The target is an SCP domain-containing protein from Agaricineae.

Target sequence: MFKFAVCLILSTFLGRVAGSEATVNLEARVASKDAWSDQVLSEHNKARGRYGAKPLQWSTSLFPPTNQYAQMCKFAHSDAQSRYGENLYASSNLNAGIADAIKSWMAEAYNHPGYNLATGHFTQVVWKDTTQVACALASCAAGTIFPIQPSKYIVCRYTPPGNYAGQFALVHPH

Starting binder sequence: MKDRFDEFIESFQKKYSDDKELKEFFEEKSEEFEEIKKSKSSKEKLKKIKELKEKNKGRDDDPVKAFLEAAVDYLELEVKEE

The predicted pose of the binder on its target:
Amino acid sequence: MFKFAVCLILSTFLGRVAGSEATVNLEARVASKDAWSDQVLSEHNKARGRYGAKPLQWSTSLFPPTNQYAQMCKFAHSDAQSRYGENLYASSNLNAGIADAIKSWMAEAYNHPGYNLATGHFTQVVWKDTTQVACALASCAAGTIFPIQPSKYIVCRYTPPGNYAGQFALVHPH
Amino acid sequence: MKDRFDEFIESFQKKYSDDKELKEFFEEKSEEFEEIKKSKSSKEKLKKIKELKEKNKGRDDDPVKAFLEAAVDYLELEVKEE
């Protein structure tokens, strides 16, 4: 019996010979590096545009350690040692994604009638001097983040880090 | 005998018992939580927790924000079961 599997060979062969460049290019255009990183950039850059900050780029160097940290399902800040900024989000809504995290972080702007006197998630999202981001999504079991509920856990890391005292004017909308 | 939502709150407090900001939040909002404890229905508790979440949406302390969101989700499920 042939292991030739007509469907596998046709799919792979067509992808590489006749229509392969069109199929591969479509996947590259739609997914880019992957759909997750496109969503992360889209949500951040939409929020940043409202505050006059330049678009962020994806950080391929930050992503692997950010993902490793998120998969630990430890709801605490890492020891960044000023190397990166870090935002955390956890939700018992198992459909939660980066849009929900950004919505939660940006809600902090309603308590900034003028300049914010405290560091926050919102100020890191829109920090004008930050140029790169990487975020990771983890699905965490009950008993890890929440005592009785499972969760979605998002860790975002930013470089250069934001939230320096005396520079919050960079995030204030005018 | 304790209410199920009181047990939910206590489990969260135990999980994050060494989190200073969460502990201070419960102390700061003790009057609001006493009113929630006195509420006779999950619908009334849910309304009060939603109001508390809205008033505190500008906070940047992760366990507090996560608690408020998880508390709303917990009570929404209880309301559906009632």
């Amino acid at each position: 019996m042939f292991k030739f599997a007509v469907c596998l060979i046709l799919s792979t062969f067509l992808g590489r010979v006749a229509g392969s460049e069109a199929t591969v290019n479509l996947e590259a255009r739609v997914a880019s590096k992957d759909a997750w990183s496109d969503q992360v950039l889209s949500e951040h850059n939409k929020a940043r545009g409202r505050y006059g900050a330049k678009p962020l780029q994806w950080s391929t160097s930050l992503f692997p350690p950010t993902n490793q940290y998120a998969q630990m399902c430890k709801f605490a800040h890492s020891d960044a040692q000023s190397r990166y900024g870090e935002n955390l989000y956890a939700s018992s809504n198992l459909n939660a994604g980066i849009a929900d995290a950004i919505k939660s972080w940006m809600a902090e702007a309603y308590n900034h009638p003028g300049y914010n006197l405290a560091t926050g998630h919102f100020t890191q999202v829109v920090w004008k001097d930050t140029t790169q981001v990487a975020c990771a999504l983890a699905s965490c079991a009950a008993g890890t983040i929440f005592p009785i509920q499972p969760s979605k856990y998002i860790v975002c890391r930013y470089t250069p880090p934001g939230n320096y005292a005396g520079q919050f004017a960079l995030v204030h909308p005018h | 005998m304790k209410d199920r939502f009181d047990e939910f709150i206590e489990s969260f407090q135990k999980k994050y018992s060494d989190d200073k900001e969460l502990k201070e939040f419960f102390e700061e909002k003790s009057e609001e939580f006493e009113e929630i404890k006195k509420s006779k229905s999950s619908k009334e508790k849910l309304k009060k927790i939603k109001e508390l979440k809205e008033k505190n949406k500008g906070r940047d302390d992760d366990p507090v924000k996560a608690f408020l969101e998880a508390a709303v989700d917990y009570l929404e499920l209880e309301v559906k079961e009632e």

All structures and binding effects described here, however plausible, are computed predictions rather than measurements.

## Round 1: position 70

Is A to G at position 70, in the binder's fourth helix, predicted to favour binding or disfavour it?

Result: It strongly disfavours it. In the starting design, A70 rests against target F146, and its backbone hydrogen-bonds to target Q149. The variant cannot be placed on the target with confidence. Glycine removes the methyl group and tends to loosen helices, which this particular sequence may be unable to absorb.

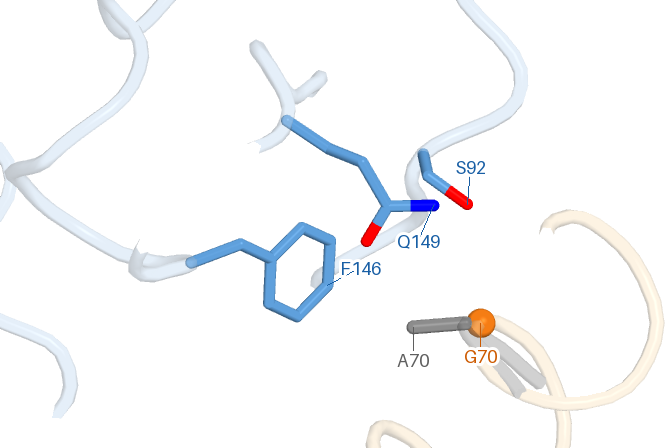
A to G at position 70, overlaid on the earlier pose near S92, F146 and Q149, with the old side chain gray, the new one orange and target residues blue. Each close-up shows one of several predicted models, with close polar atoms joined by dashes; only those that persist from model to model count as bonds in the text.

## Round 2: position 16

With Y to F at position 16, in a binder loop, where does predicted binding land relative to the parent sequence, the best design so far?

Result: Far below it. Y16 lies against target F75 and hydrogen-bonds to the backbone of target I145. Phenylalanine keeps the ring, yet no reliable pose emerges. Only the hydroxyl is missing, which suggests that its hydrogen bond helps anchor the binder.

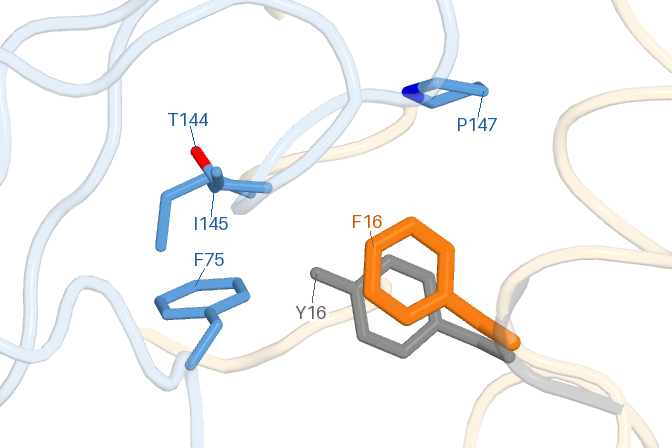
Y to F at position 16, overlaid on the earlier pose near target F75, T144, I145 and P147.

## Round 3: position 62

Does D to S at position 62, in the fourth helix, make the modelled association less stable?

Result: Yes, much less stable. D62 touches target F75 and hydrogen-bonds to target H77 and H121, whereas the variant's placement is uncertain. Serine is shorter and uncharged, and probably cannot engage both histidines as a carboxylate can.

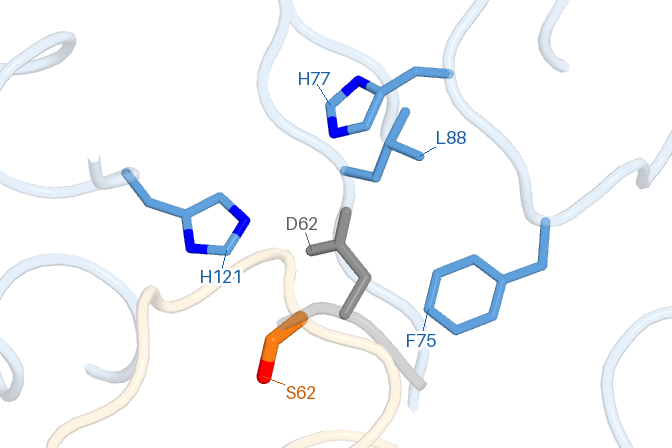
D to S at position 62, overlaid on the earlier pose near target F75, H77, L88 and H121.

## Round 4: position 16

With Y to I at position 16, is the binder expected to bind less well than the parent sequence?

Result: Yes, far less well, and without a dependable pose. Isoleucine is hydrophobic, but it has neither tyrosine's flat ring for target F75 nor a hydroxyl for the I145 backbone. Nonpolar bulk alone seems insufficient here.

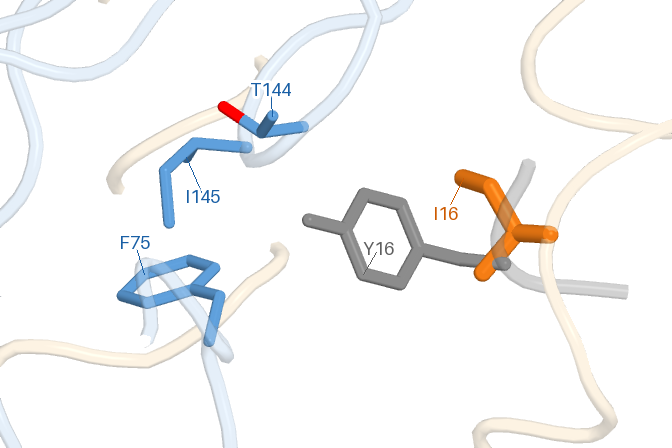
Y to I at position 16, overlaid on the earlier pose near target F75, T144 and I145.

## Round 5: position 16

Does Y to E at position 16 improve predicted binding?

Result: No, it is much worse, and the complex is poorly defined. Glutamate can accept hydrogen bonds, but it is shorter than tyrosine and would put a charge beside target F75. The three substitutions together suggest that this site needs both ring and hydroxyl.

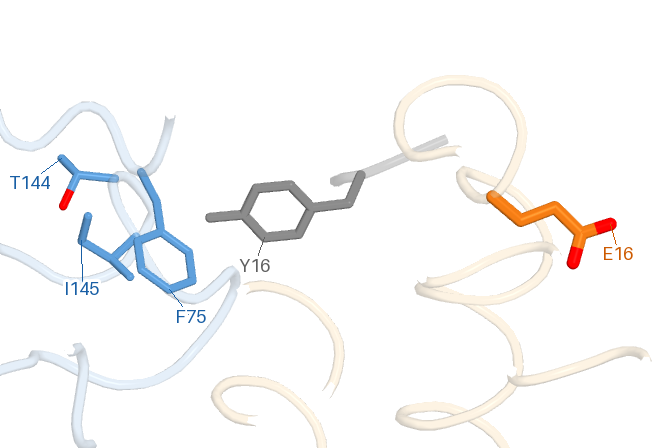
E in place of Y at position 16, overlaid on the earlier pose near target F75, T144 and I145.

## Round 6: position 8

Is F to M at position 8, in the binder's first helix, expected to help binding or hinder it?

Result: It hinders it greatly. F8 leans on target I148, while the variant settles into no convincing pose. Methionine is also nonpolar, but its flexible chain may be a poor replacement for a broad, rigid ring.

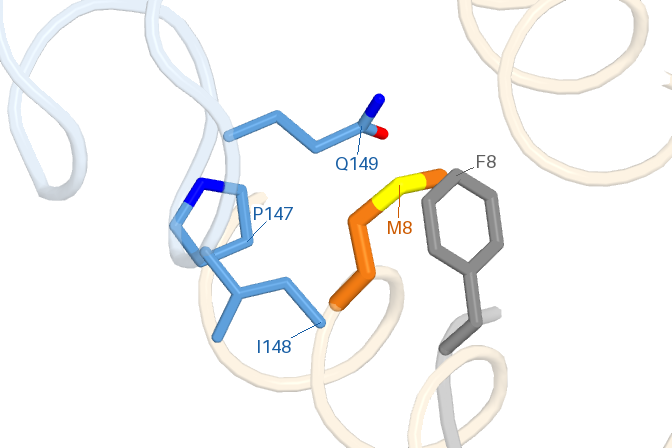
F to M at position 8, with target P147, I148 and Q149.

## Round 7: position 62

With D to I at position 62, how does predicted binding compare with the parent sequence?

Result: It falls far below, with no trustworthy placement. Isoleucine might suit target F75, but its side chain cannot hydrogen-bond to H77 or H121. As with serine, losing the carboxylate is the likely problem.

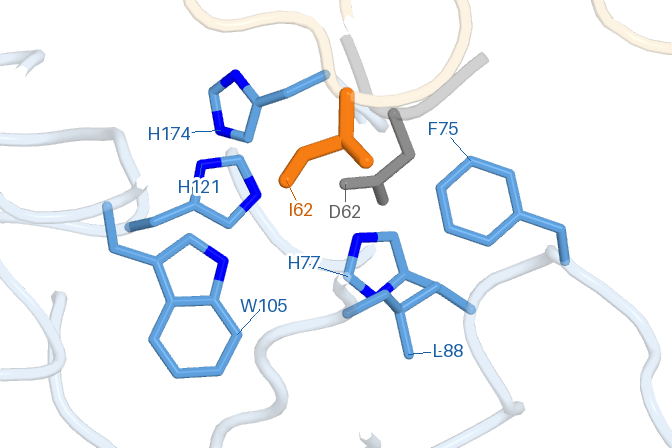
D to I at position 62, with target F75, H77, L88, W105 and H121.

## Round 8: position 11

Does S to Y at position 11, in the first helix, destabilise the modelled complex?

Result: Yes, severely. The small S11 sits against target P147, and with tyrosine the binder's position becomes uncertain. Aromatic rings often stack well on proline, but there may be no room for one here.

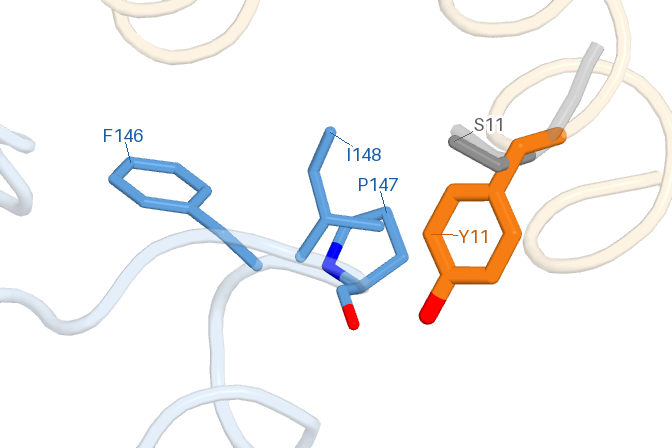
S to Y at position 11, overlaid on the earlier pose near target F146, P147 and I148.

## Round 9: position 15

With K to R at position 15, also in the first helix, is binding predicted to be weaker than for the parent sequence?

Result: Yes, much weaker. K15 hydrogen-bonds to the backbone of target G143 and T144 and lies along P147. Arginine keeps the charge but yields no credible pose. Perhaps its wide, flat tip fits this loop less well than lysine's compact amine.

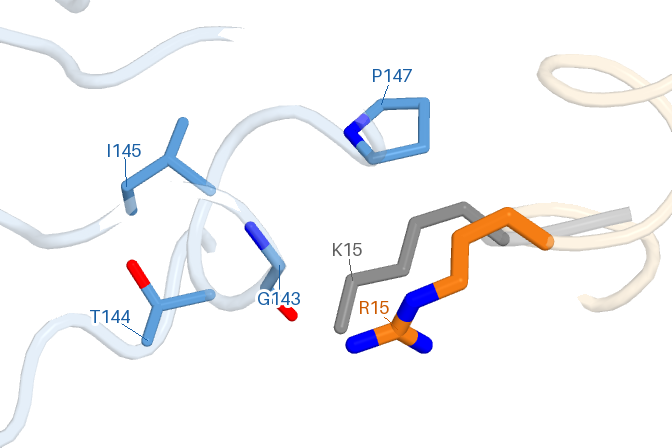
K to R at position 15, overlaid on the earlier pose near target G143, T144, I145 and P147.

## Round 10: position 12

Does F to W at position 12, in the first helix, make for better predicted binding?

Result: Yes, binding goes up. F12 presses against target F146 and P147, and W12 has the same partners, so their identity does not explain the gain. The larger ring may cover this hydrophobic patch more fully. W12 is carried forward into the new parent sequence.

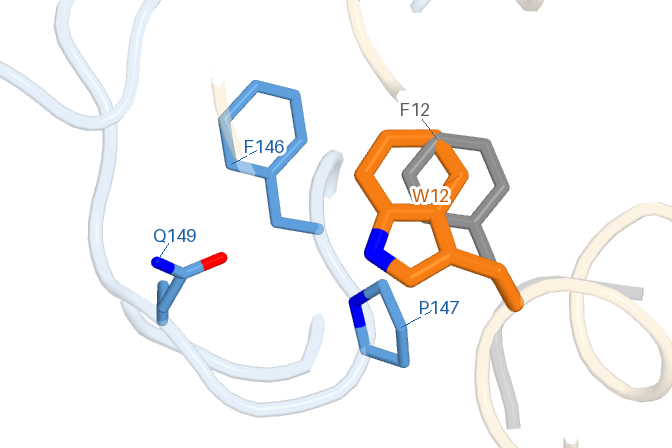
F to W at position 12, with target F146, P147 and Q149.

## Round 11: position 70

With W12 in place, is A to G at position 70 predicted to favour binding or disfavour it?

Result: It favours it. G70 gives up alanine's contact with target F146 but keeps the backbone hydrogen bond to Q149. Elsewhere, binder K15 trades contact with target F146 for T144, and binder K57 leaves target A107.

This variant differs from that of round 1 only at position 12, so the effect of glycine depends on its context. Since W12 and A70 both touch target F146, removing the methyl group may make room for the larger ring. G70 joins the parent sequence.

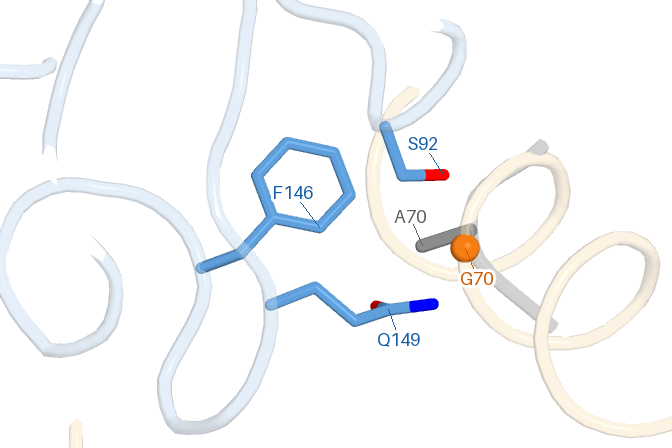
A to G at position 70, with target S92, F146 and Q149.

## Round 12: position 69

Where does E to D at position 69, in the fourth helix, leave predicted binding relative to the parent sequence?

Result: Far below it. E69 hydrogen-bonds to Y89 and S91 on a target strand, and the variant has no well-defined pose. Aspartate offers the same charge on a chain one carbon shorter, so reach probably matters.

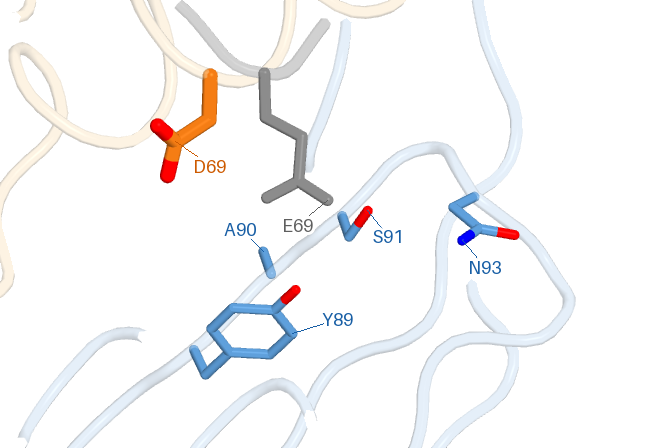
E to D at position 69, with target Y89, A90, S91 and N93.

## Round 13: position 73

Does D to N at position 73, in the fourth helix, make the computed association less stable?

Result: Yes, by a wide margin. D73 nestles against target S92, hydrogen-bonding to it and to the backbone of N93. Asparagine is nearly the same shape, yet the binder cannot be reliably placed. This loop seems to prefer a charged group with two acceptor oxygens.

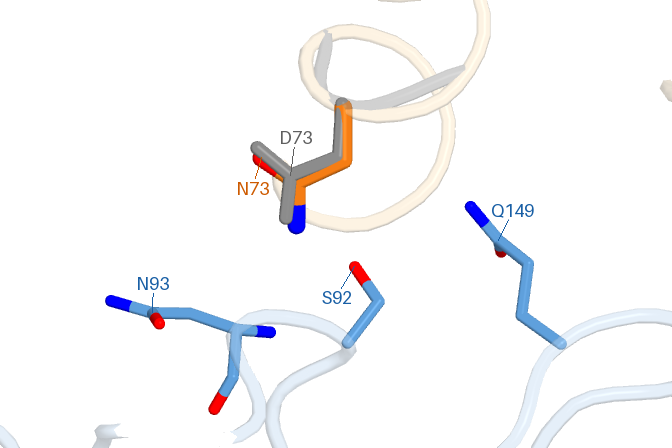
D to N at position 73, overlaid on the earlier pose near target S92, N93 and Q149.

## Round 14: position 74

With Y to R at position 74, in the fourth helix, is the binder expected to bind less well than the parent sequence?

Result: Yes, far less well, and its pose is in doubt. Y74, like binder F8, rests on target I148. A flexible, charged arginine is presumably poorer cover for that nonpolar side chain.

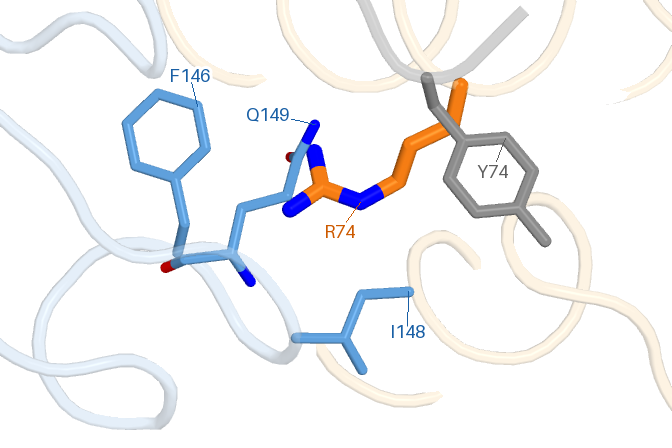
Y to R at position 74, overlaid on the earlier pose near target F146, I148 and Q149.

## Round 15: position 73

Does D to R at position 73 strengthen predicted binding?

Result: No, it weakens it greatly and leaves no convincing complex. Arginine is longer, oppositely charged and a hydrogen-bond donor, so it is unlikely to reproduce aspartate's bonds to target S92 and N93. Both substitutions here point to a need for the carboxylate.

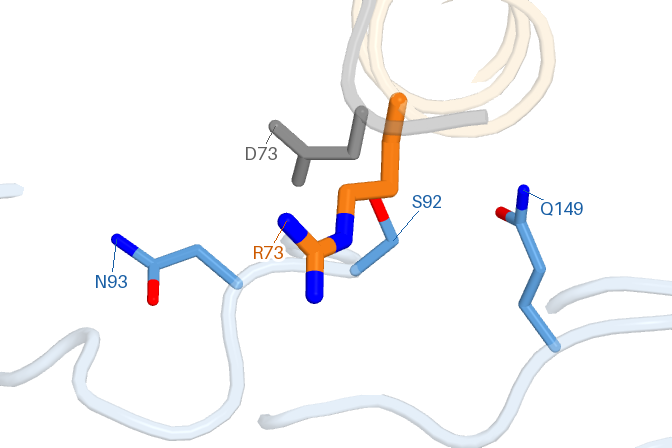
D to R at position 73, with target S92, N93 and Q149.

## Round 16: position 8

Is F to V at position 8 expected to help binding or hinder it?

Result: It hinders it badly, and the binder's placement is unresolved. Valine may be too short to reach target I148 as F8 does. Together with methionine, it suggests that hydrophobicity without the ring is not enough.

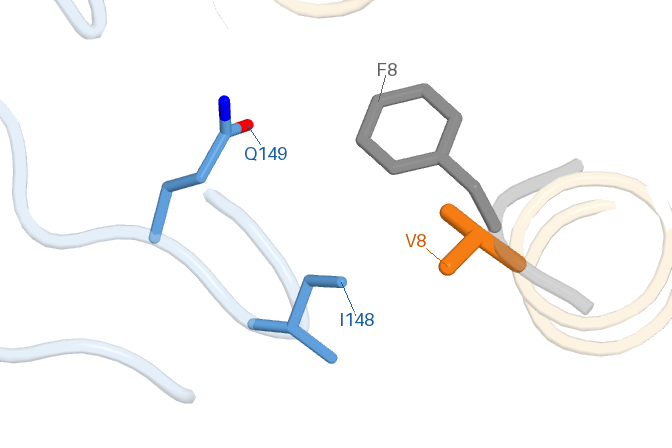
F to V at position 8, overlaid on the earlier pose near target I148 and Q149.

## Round 17: position 66

With A to L at position 66, in the fourth helix, where does predicted binding land relative to the parent sequence?

Result: Far below it. A66 touches target F75 and F146, and L66 keeps both and adds A90. However, binder K15 loses its packing against target T144 and I145, and binder D60 loses target G120. Leucine may act as a wedge, gaining one local contact while prying other parts of the interface apart.

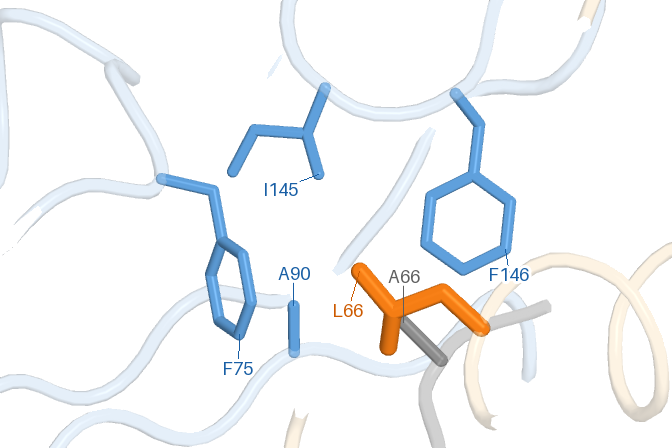
A to L at position 66, with target F75, A90, I145 and F146.

## Round 18: position 63

Does P to H at position 63, in the fourth helix, make the modelled association less stable?

Result: No, it becomes more stable. P63 only grazes target F75, whereas H63 lies against it and hydrogen-bonds to its backbone. Binder K57 also regains target A107. Histidine probably suits this spot because it combines a ring with a hydrogen-bond donor, which proline lacks. H63 is kept.

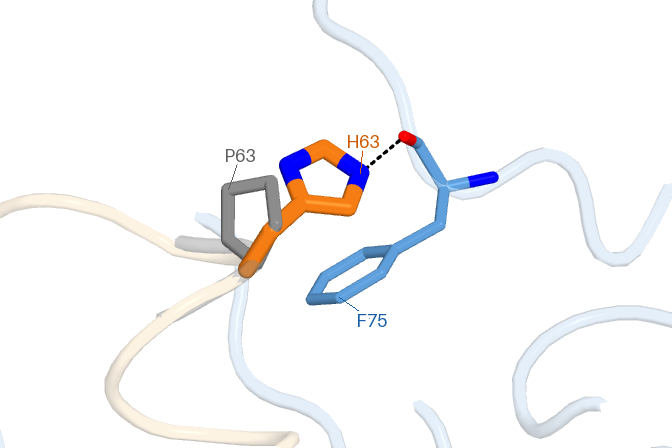
P to H at position 63, with target F75.

## What the target wants

The best design carries W12, H63 and G70. It is predicted to bind far better than the starting design, with a confidently modelled interface.

Final binder sequence: MKDRFDEFIESWQKKYSDDKELKEFFEEKSEEFEEIKKSKSSKEKLKKIKELKEKNKGRDDDHVKAFLEGAVDYLELEVKEE

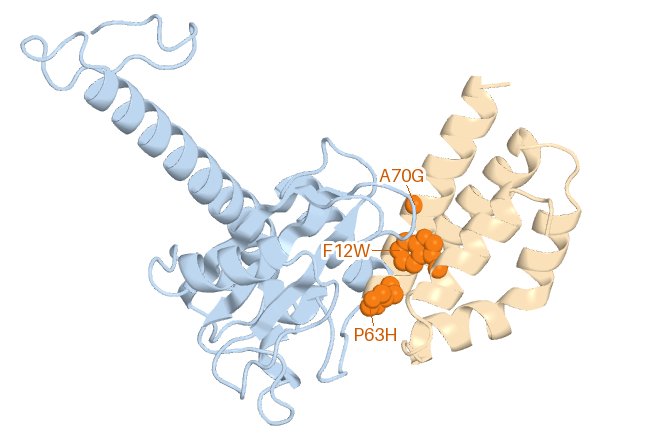
The whole final complex, with the target pale blue, the binder pale orange and side chains that differ from the start as orange spheres.

The predictions favour rings against the target's nonpolar surface: binder W12 on F146 and P147, and binder F8 and Y74 on I148. Around target F75 they favour rings that also hydrogen-bond to the target backbone, as binder Y16 and H63 do.

They also favour polar groups of the right length and charge: binder K15 for the G143 and T144 backbone, D62 for H77 and H121, E69 for Y89 and S91, and D73 for S92 and N93. Binder K65 forms a salt bridge with target E108, though its importance is untested.

Small side chains are preferred at binder positions 11, 66 and 70, with glycine at 70 favoured only alongside W12. The predictions argue against adding bulk at 11 or 66, removing the rings at 8, 16 or 74, and assuming that a similar residue can stand in for a polar anchor.